Researcher: The surface this antibody Fv covers is a patch of strands and adjoining loops on 2-phospho-L-lactate guanylyltransferase from Actinomycetes.

The target sequence is: MQGTVYTFETDSREGVVLLDDGSPVPFDAAAFDAGGMRFLRPGQRVRMTLDPAGGRVVLVTLHTLPDPLR

The starting antibody is: VH: QVQLVQSGAEVKKPGSSVKVSCKASGYTLINLRISWVRQAPGQGLEYLGIINLDTGVTNYNEKFKGRVTITADKSTSTAYMELSSLRSEDTAVYYCARDGFDEDDTPNAFDVWGQGTMVTVSS VL: DVVMTQSPLSLPVTLGQPASISCRSSQSLNALAGVTLLYWFQQRPGQSPRRLIYEVSKRSSGVPDRFSGSGSGTDFTLKISRVEAEDVGVYYCMQGQIGPPTFGQGTKLEIK

Structure prediction before any mutation:
Amino acid sequence: MQGTVYTFETDSREGVVLLDDGSPVPFDAAAFDAGGMRFLRPGQRVRMTLDPAGGRVVLVTLHTLPDPLR
Amino acid sequence: QVQLVQSGAEVKKPGSSVKVSCKASGYTLINLRISWVRQAPGQGLEYLGIINLDTGVTNYNEKFKGRVTITADKSTSTAYMELSSLRSEDTAVYYCARDGFDEDDTPNAFDVWGQGTMVTVSS
Amino acid sequence: DVVMTQSPLSLPVTLGQPASISCRSSQSLNALAGVTLLYWFQQRPGQSPRRLIYEVSKRSSGVPDRFSGSGSGTDFTLKISRVEAEDVGVYYCMQGQIGPPTFGQGTKLEIK
Repeated sequence: MQGTVYTFETDSREGVVLLDDGSPVPFDAAAFDAGGMRFLRPGQRVRMTLDPAGGRVVLVTLHTLPDPLR
Repeated sequence: QVQLVQSGAEVKKPGSSVKVSCKASGYTLINLRISWVRQAPGQGLEYLGIINLDTGVTNYNEKFKGRVTITADKSTSTAYMELSSLRSEDTAVYYCARDGFDEDDTPNAFDVWGQGTMVTVSS
Repeated sequence: DVVMTQSPLSLPVTLGQPASISCRSSQSLNALAGVTLLYWFQQRPGQSPRRLIYEVSKRSSGVPDRFSGSGSGTDFTLKISRVEAEDVGVYYCMQGQIGPPTFGQGTKLEIK
């Protein structure tokens, strides 16, 4: 699913993504680190993967980048 | 320097429809979202829904789903809100507002509002 | 939907005195990675709403520092340290975090 970065904290590597409908979705450092980025900026377009249960974000990366596990 | 300019006031009969426009001008973030909010005379603010001007994705307040339709023309940076089956309780000022980020990395949810469009529903 | 309840609904204030407006949410607005999407708006007579505060306590550009916001969970407060004549209007809180954005019913600030 896709969204736009609302905030990113460089020390904790956590943040919030706004989905296209405006819904806020938090992500943690593990999800960020899986995406292979050094940092994110507010306004950047990202894609996210949820775990199979659909409750937790497990991957955040730039929407144009390939999945790091490919 | 972002401005939202809305279409003019409307007087409508019950059972008809109204379509209000909201044109964005000036610099905007690349993911401009326009939200619609209304205010009945002497009353508070009520959210109607949102559209992403870049992707066309919409979300509606369930209270209005089925009567409200929000569309956009990306080439003119204009959002439209149409409300059908009008009733007297739909008499209100209808606002559009920006939801996105400016180039200074400042969150801009509801930070720029249109001037409002008065819609009066009377027989 | 999250219900936002403001108190008081009418707030007469003497010029130069402080003012305080409470906003309570029907559900806790737990921080999302350190962020709570709670807003305050001012609507002067005959004007569109103007955003004053975002993320509980951050002032929008051009908002005087006599306005401050605070709170967490279900309880949020807007304070004006010294009310000026230009502050007359209606103040709304709004949450943008859970379900559709929802507004408080408004607090009308008047100079007495």

What does that surface offer?

Modeller: The target's strands present Y6, V16, L18 and P24, with acidic D20 and D21 and basic R41 and R45 nearby. Antibody residues are labelled heavy or light, and numbered sequentially along each chain. All structures and binding effects here are computed, not measured.

Researcher: Heavy F101 in CDR-H3 rests against target T4, V5, Y6, L18, P42 and G43. What does F101T do?

Modeller: It is predicted to impair binding severely, leaving no reliable pose. Threonine is probably too small to span that patch.

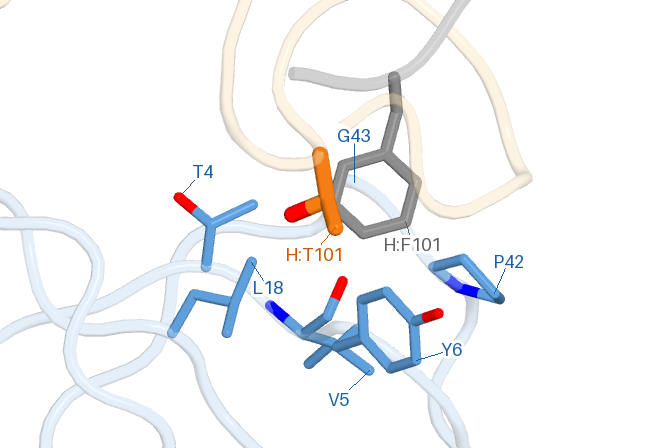
Heavy F101T is overlaid on the parent pose, with the old side chain gray, the new one orange, and target residues including Y6, L18 and P42 blue. These views use one predicted model apiece and draw its polar contacts as dashes; the description keeps to bonds found in a majority of the models.

Researcher: And heavy I34T, at a CDR-H1 position without steady target contact?

Modeller: Predicted binding is about the same. Threonine makes no lasting contact either, and heavy F101 loses touch with target Y6.

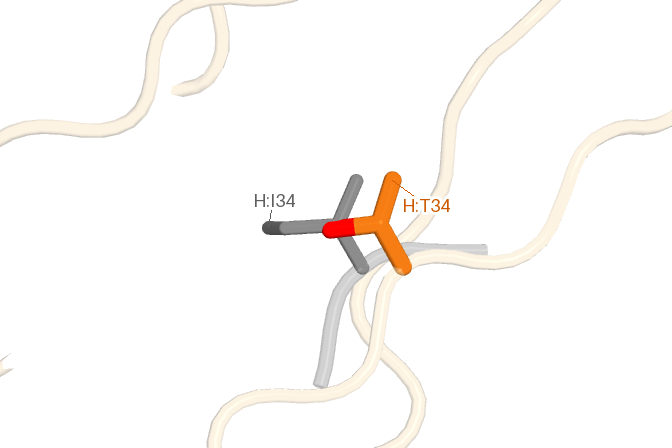
Heavy I34T has no target residue close enough to draw.

Researcher: Light L37 in CDR-L1 touches target Y6 and P24. How does L37F fare?

Modeller: This mutant is predicted to bind more tightly and becomes the parent sequence. Phenylalanine keeps those contacts and adds target V16 and L18, likely filling the hydrophobic patch better. Elsewhere, heavy N31 and N52 gain hydrogen bonds to target R45 and D20, respectively.

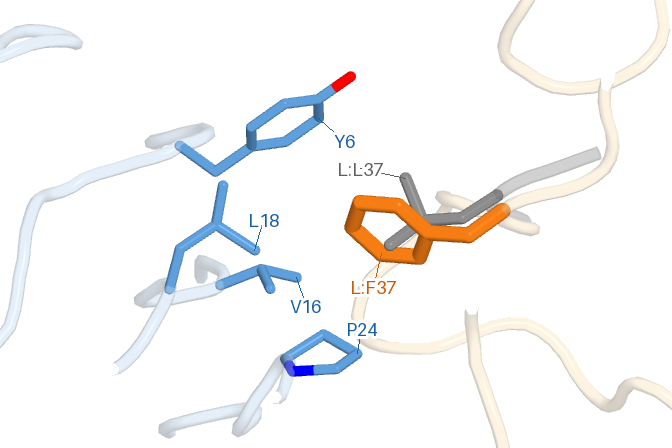
Light L37F is shown with target Y6, V16, L18 and P24.

Researcher: What if light F37Q puts glutamine on that same patch?

Modeller: That is predicted to destabilize the complex greatly, and no dependable pose emerges. A polar amide presumably cannot replace the nonpolar packing of leucine or phenylalanine.

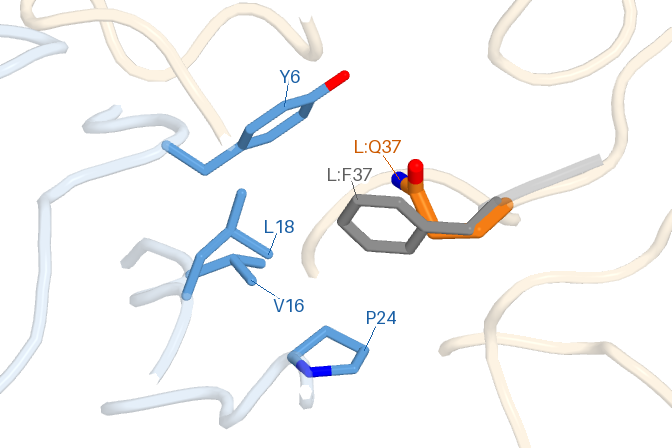
Light F37Q is overlaid on the parent pose beside target Y6, V16, L18 and P24.

Researcher: Heavy N31 in CDR-H1 hydrogen-bonds to target T4 and R45. What about N31G?

Modeller: Binding is predicted to hold steady, so the parent sequence stays. Glycine loses those bonds, suggesting that they add little, perhaps because water serves equally well.

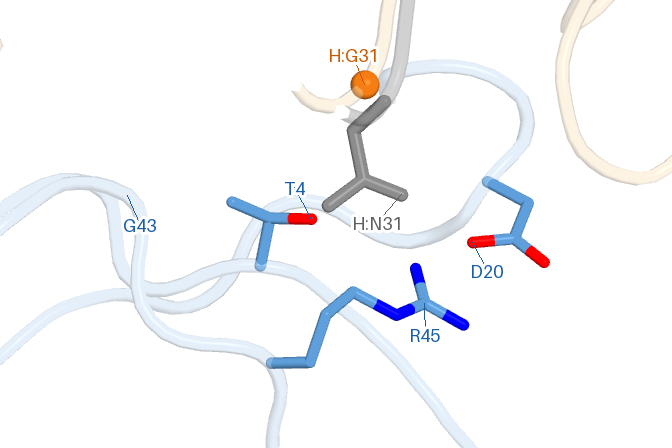
Heavy N31G appears with target T4, D20, G43 and R45.

Researcher: Nearby, heavy R33 lies against target D20. What does R33Y do?

Modeller: The mutant is predicted to bind far more weakly and cannot be placed with confidence. Tyrosine removes a positive charge that probably suits the acidic loop.

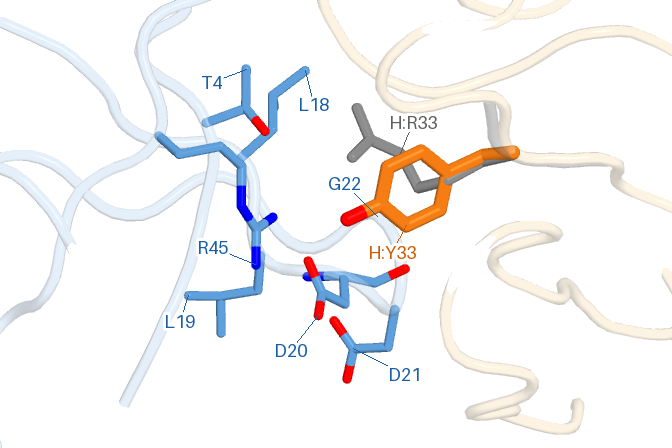
Heavy R33Y is overlaid on the parent pose near target L18, D20 and D21.

Researcher: Heavy N52 in CDR-H2 touches and hydrogen-bonds to target D20. And N52H?

Modeller: It is predicted to improve binding and joins the parent sequence. Histidine still lies against D20 but hydrogen-bonds to target R45 instead. Its ring may help by engaging both residues.

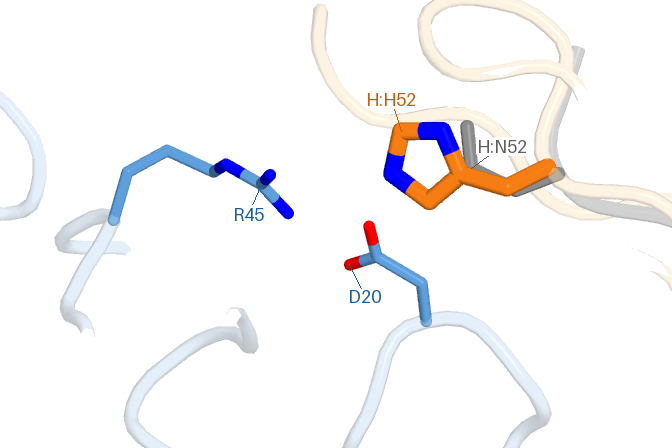
Heavy N52H is shown with target D20 and R45.

Researcher: With that histidine present, heavy R33 touches target L18 and D20. How does R33Y fare here?

Modeller: Again it is predicted to impair binding severely, with no trustworthy pose. An aromatic ring apparently cannot replace arginine's charge and flexible reach in either setting.

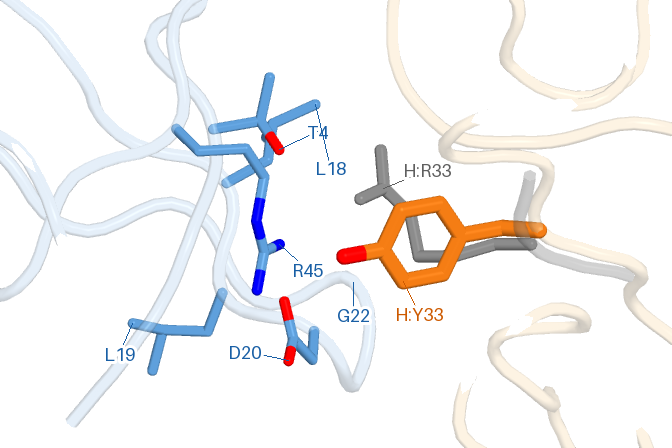
Heavy R33Y is overlaid on the parent pose near target L18, D20 and R45.

Researcher: Heavy V57 in CDR-H2 sits against target D20 and D21. What about V57R?

Modeller: It is predicted to destabilize the complex greatly. Without a reliable pose the reason is uncertain, but arginine may be too bulky here despite its complementary charge.

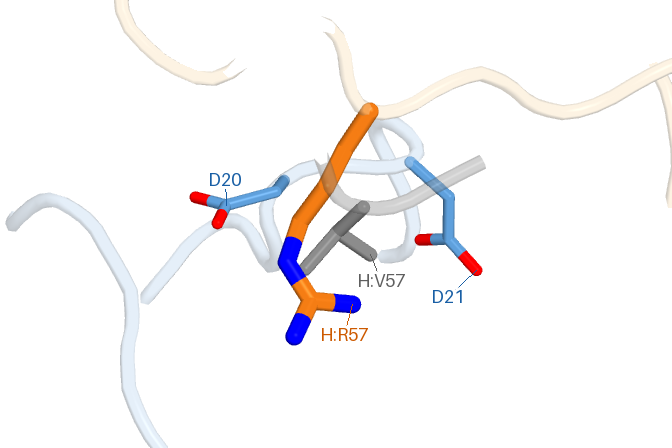
Heavy V57R appears with target D20 and D21.

Researcher: Light A33 in CDR-L1 meets target E14 and G15. What does A33L change?

Modeller: Predicted binding hardly moves. Leucine also reaches target V16, but that extra contact seems to add little, and alanine stays.

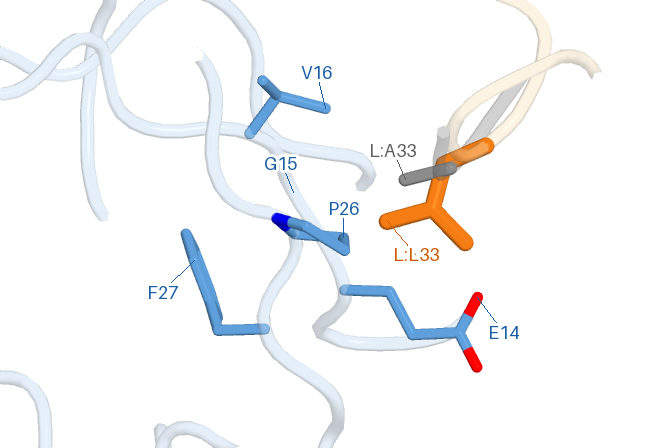
Light A33L is shown with target E14, G15, V16, P26 and F27.

Researcher: Heavy F101 now contacts target T4, P42 and G43. And F101Q?

Modeller: This mutant is predicted to bind much more weakly, and its placement is unresolved. Glutamine is longer than threonine, so the likely need is for a broad ring, beyond mere reach.

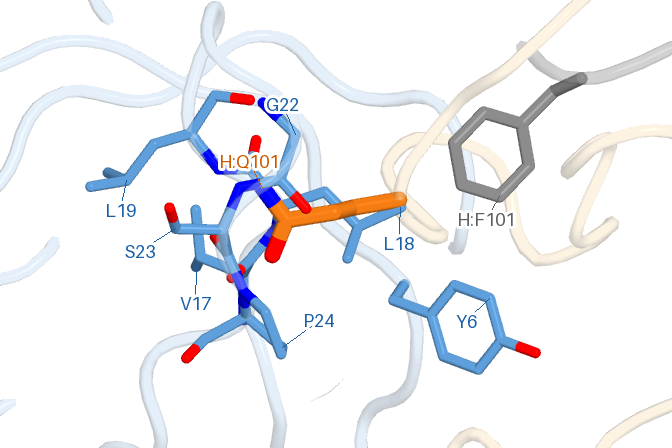
Heavy F101Q is overlaid on the parent pose with target residues including Y6, L18 and P24.

Researcher: Heavy D99 in CDR-H3 only grazes target L18 and G22. What happens with D99F?

Modeller: The mutation is predicted to stabilize the complex and is carried forward. Phenylalanine settles against L18, while heavy R33 gains hydrogen bonds to target T4 and the backbone of L18 and L19. The ring probably suits leucine better, and removing the acid may free that arginine.

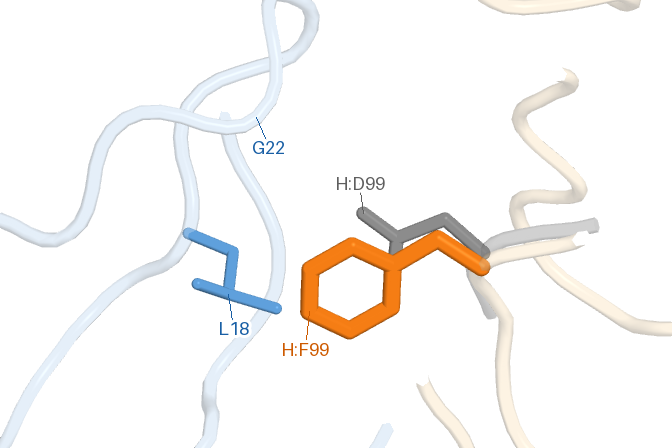
Heavy D99F appears with target L18 and G22.

Researcher: In this parent sequence, heavy F101 covers target T4, V5, Y6, L18 and G43. What about F101Y?

Modeller: Binding is predicted to be much the same, so phenylalanine stays. Tyrosine trades target Y6 and L18 for P42 and a hydrogen bond to the V5 backbone. That fits a need for an aromatic ring.

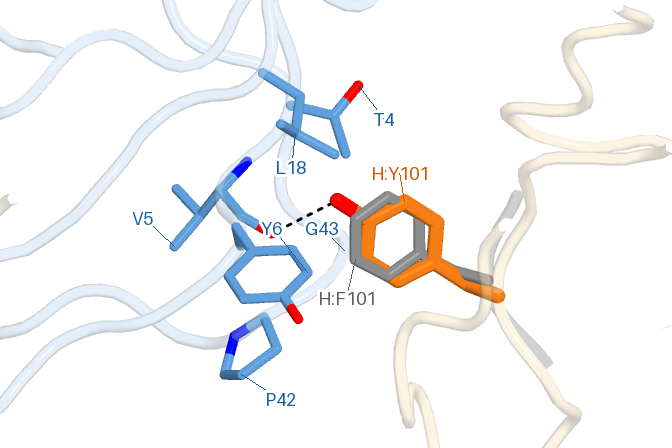
Heavy F101Y is shown with target T4, V5, Y6, L18, P42 and G43.

Researcher: Light T36 in CDR-L1 has no persistent target contact. What does T36I do?

Modeller: It leaves predicted binding essentially unchanged. Isoleucine does not engage the target either, which probably explains why.

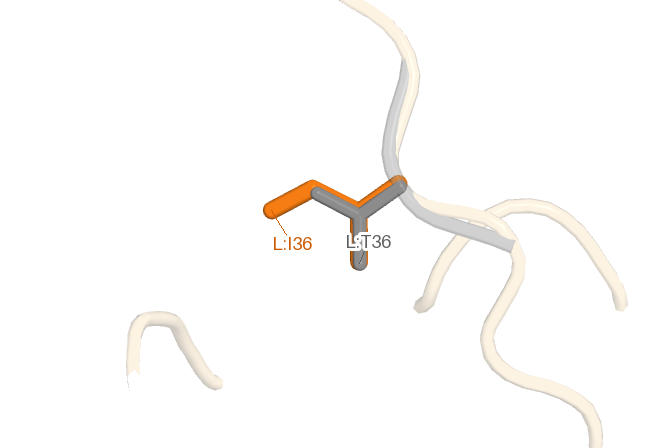
Light T36I appears with no target residue near enough to show.

Researcher: Heavy T106 in CDR-H3 also lacks a steady contact. And T106R?

Modeller: The complex is predicted to be about as stable. Arginine brushes target Y6, T7 and P42, while heavy F101 and D105 lose some packing. These shifts do not clearly explain the result.

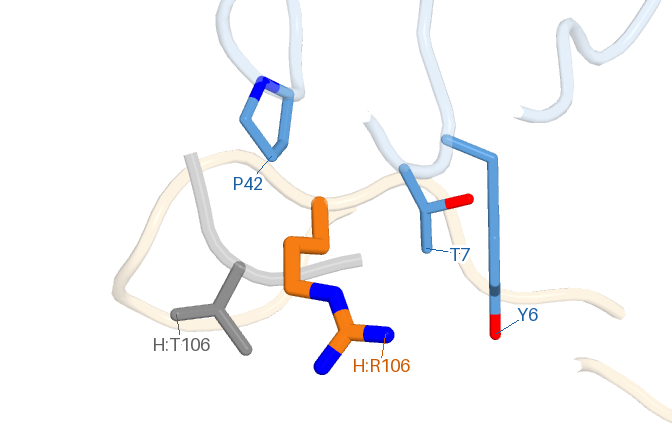
Heavy T106R is shown with target Y6, T7 and P42.

Researcher: Heavy I50 in CDR-H2 leans on target D21. How does I50N fare?

Modeller: Predicted binding is similar, and isoleucine stays. The new asparagine and heavy N59 hydrogen-bond to the D21 backbone, but heavy N31 and R33 lose some bonds, so the changes may cancel.

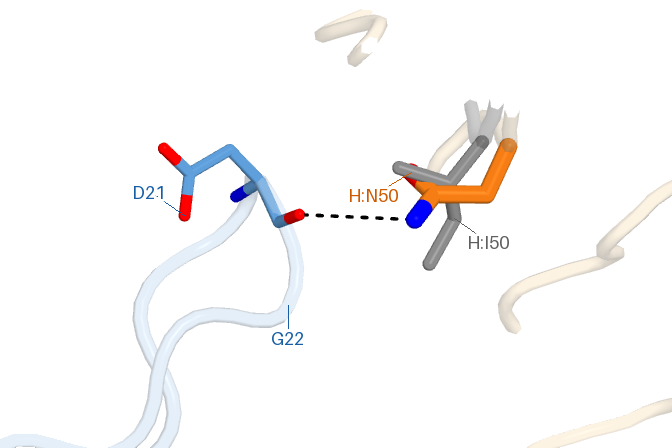
Heavy I50N appears with target D21 and G22.

Researcher: Heavy D105 in CDR-H3 forms a salt bridge with target R41 and touches P42. What about D105M?

Modeller: No appreciable change in binding is predicted. Methionine rests on target G43 instead, suggesting that the salt bridge is dispensable or that new packing offsets its loss.

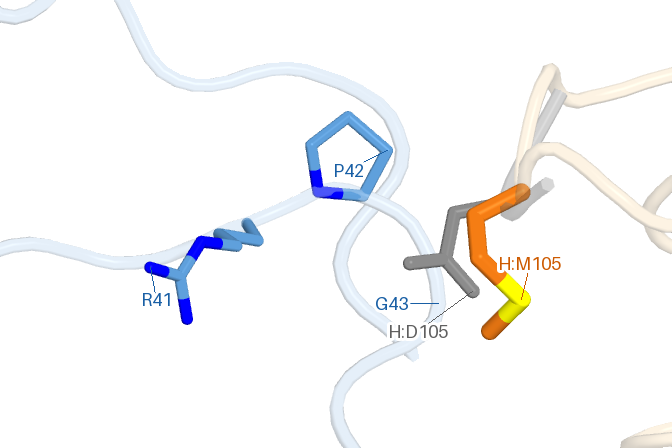
Heavy D105M is shown with target R41, P42 and G43.

Researcher: Which sequence ranks highest overall?

Modeller: The one carrying light L37F, heavy N52H and heavy D99F. It is predicted to bind far more tightly than the starting antibody, with a confidently modelled interface.

Its sequence is: VH: QVQLVQSGAEVKKPGSSVKVSCKASGYTLINLRISWVRQAPGQGLEYLGIIHLDTGVTNYNEKFKGRVTITADKSTSTAYMELSSLRSEDTAVYYCARFGFDEDDTPNAFDVWGQGTMVTVSS VL: DVVMTQSPLSLPVTLGQPASISCRSSQSLNALAGVTFLYWFQQRPGQSPRRLIYEVSKRSSGVPDRFSGSGSGTDFTLKISRVEAEDVGVYYCMQGQIGPPTFGQGTKLEIK

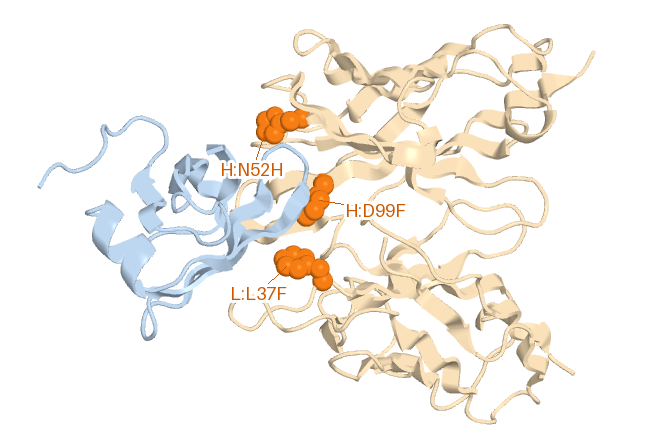
The whole complex shows the target pale blue and the antibody pale orange, with side chains that differ from the start as orange spheres.

Researcher: So what does this target want from a binder?

Modeller: The predictions favor aromatic rings over the strands around target Y6 and L18: phenylalanine at light 37 and heavy 99, and phenylalanine or tyrosine at heavy 101. At the acidic loop they favor arginine at heavy 33, which forms a salt bridge with target D20 and hydrogen-bonds to the nearby backbone, along with histidine at heavy 52 and compact valine at heavy 57.

Heavy 31, 34, 50, 105 and 106 and light 33 and 36 tolerate the mutations discussed, without predicted gain. The predictions argue against glutamine at light 37, threonine or glutamine at heavy 101, tyrosine at heavy 33, and arginine at heavy 57, where opposite charge alone does not appear to make a side chain fit.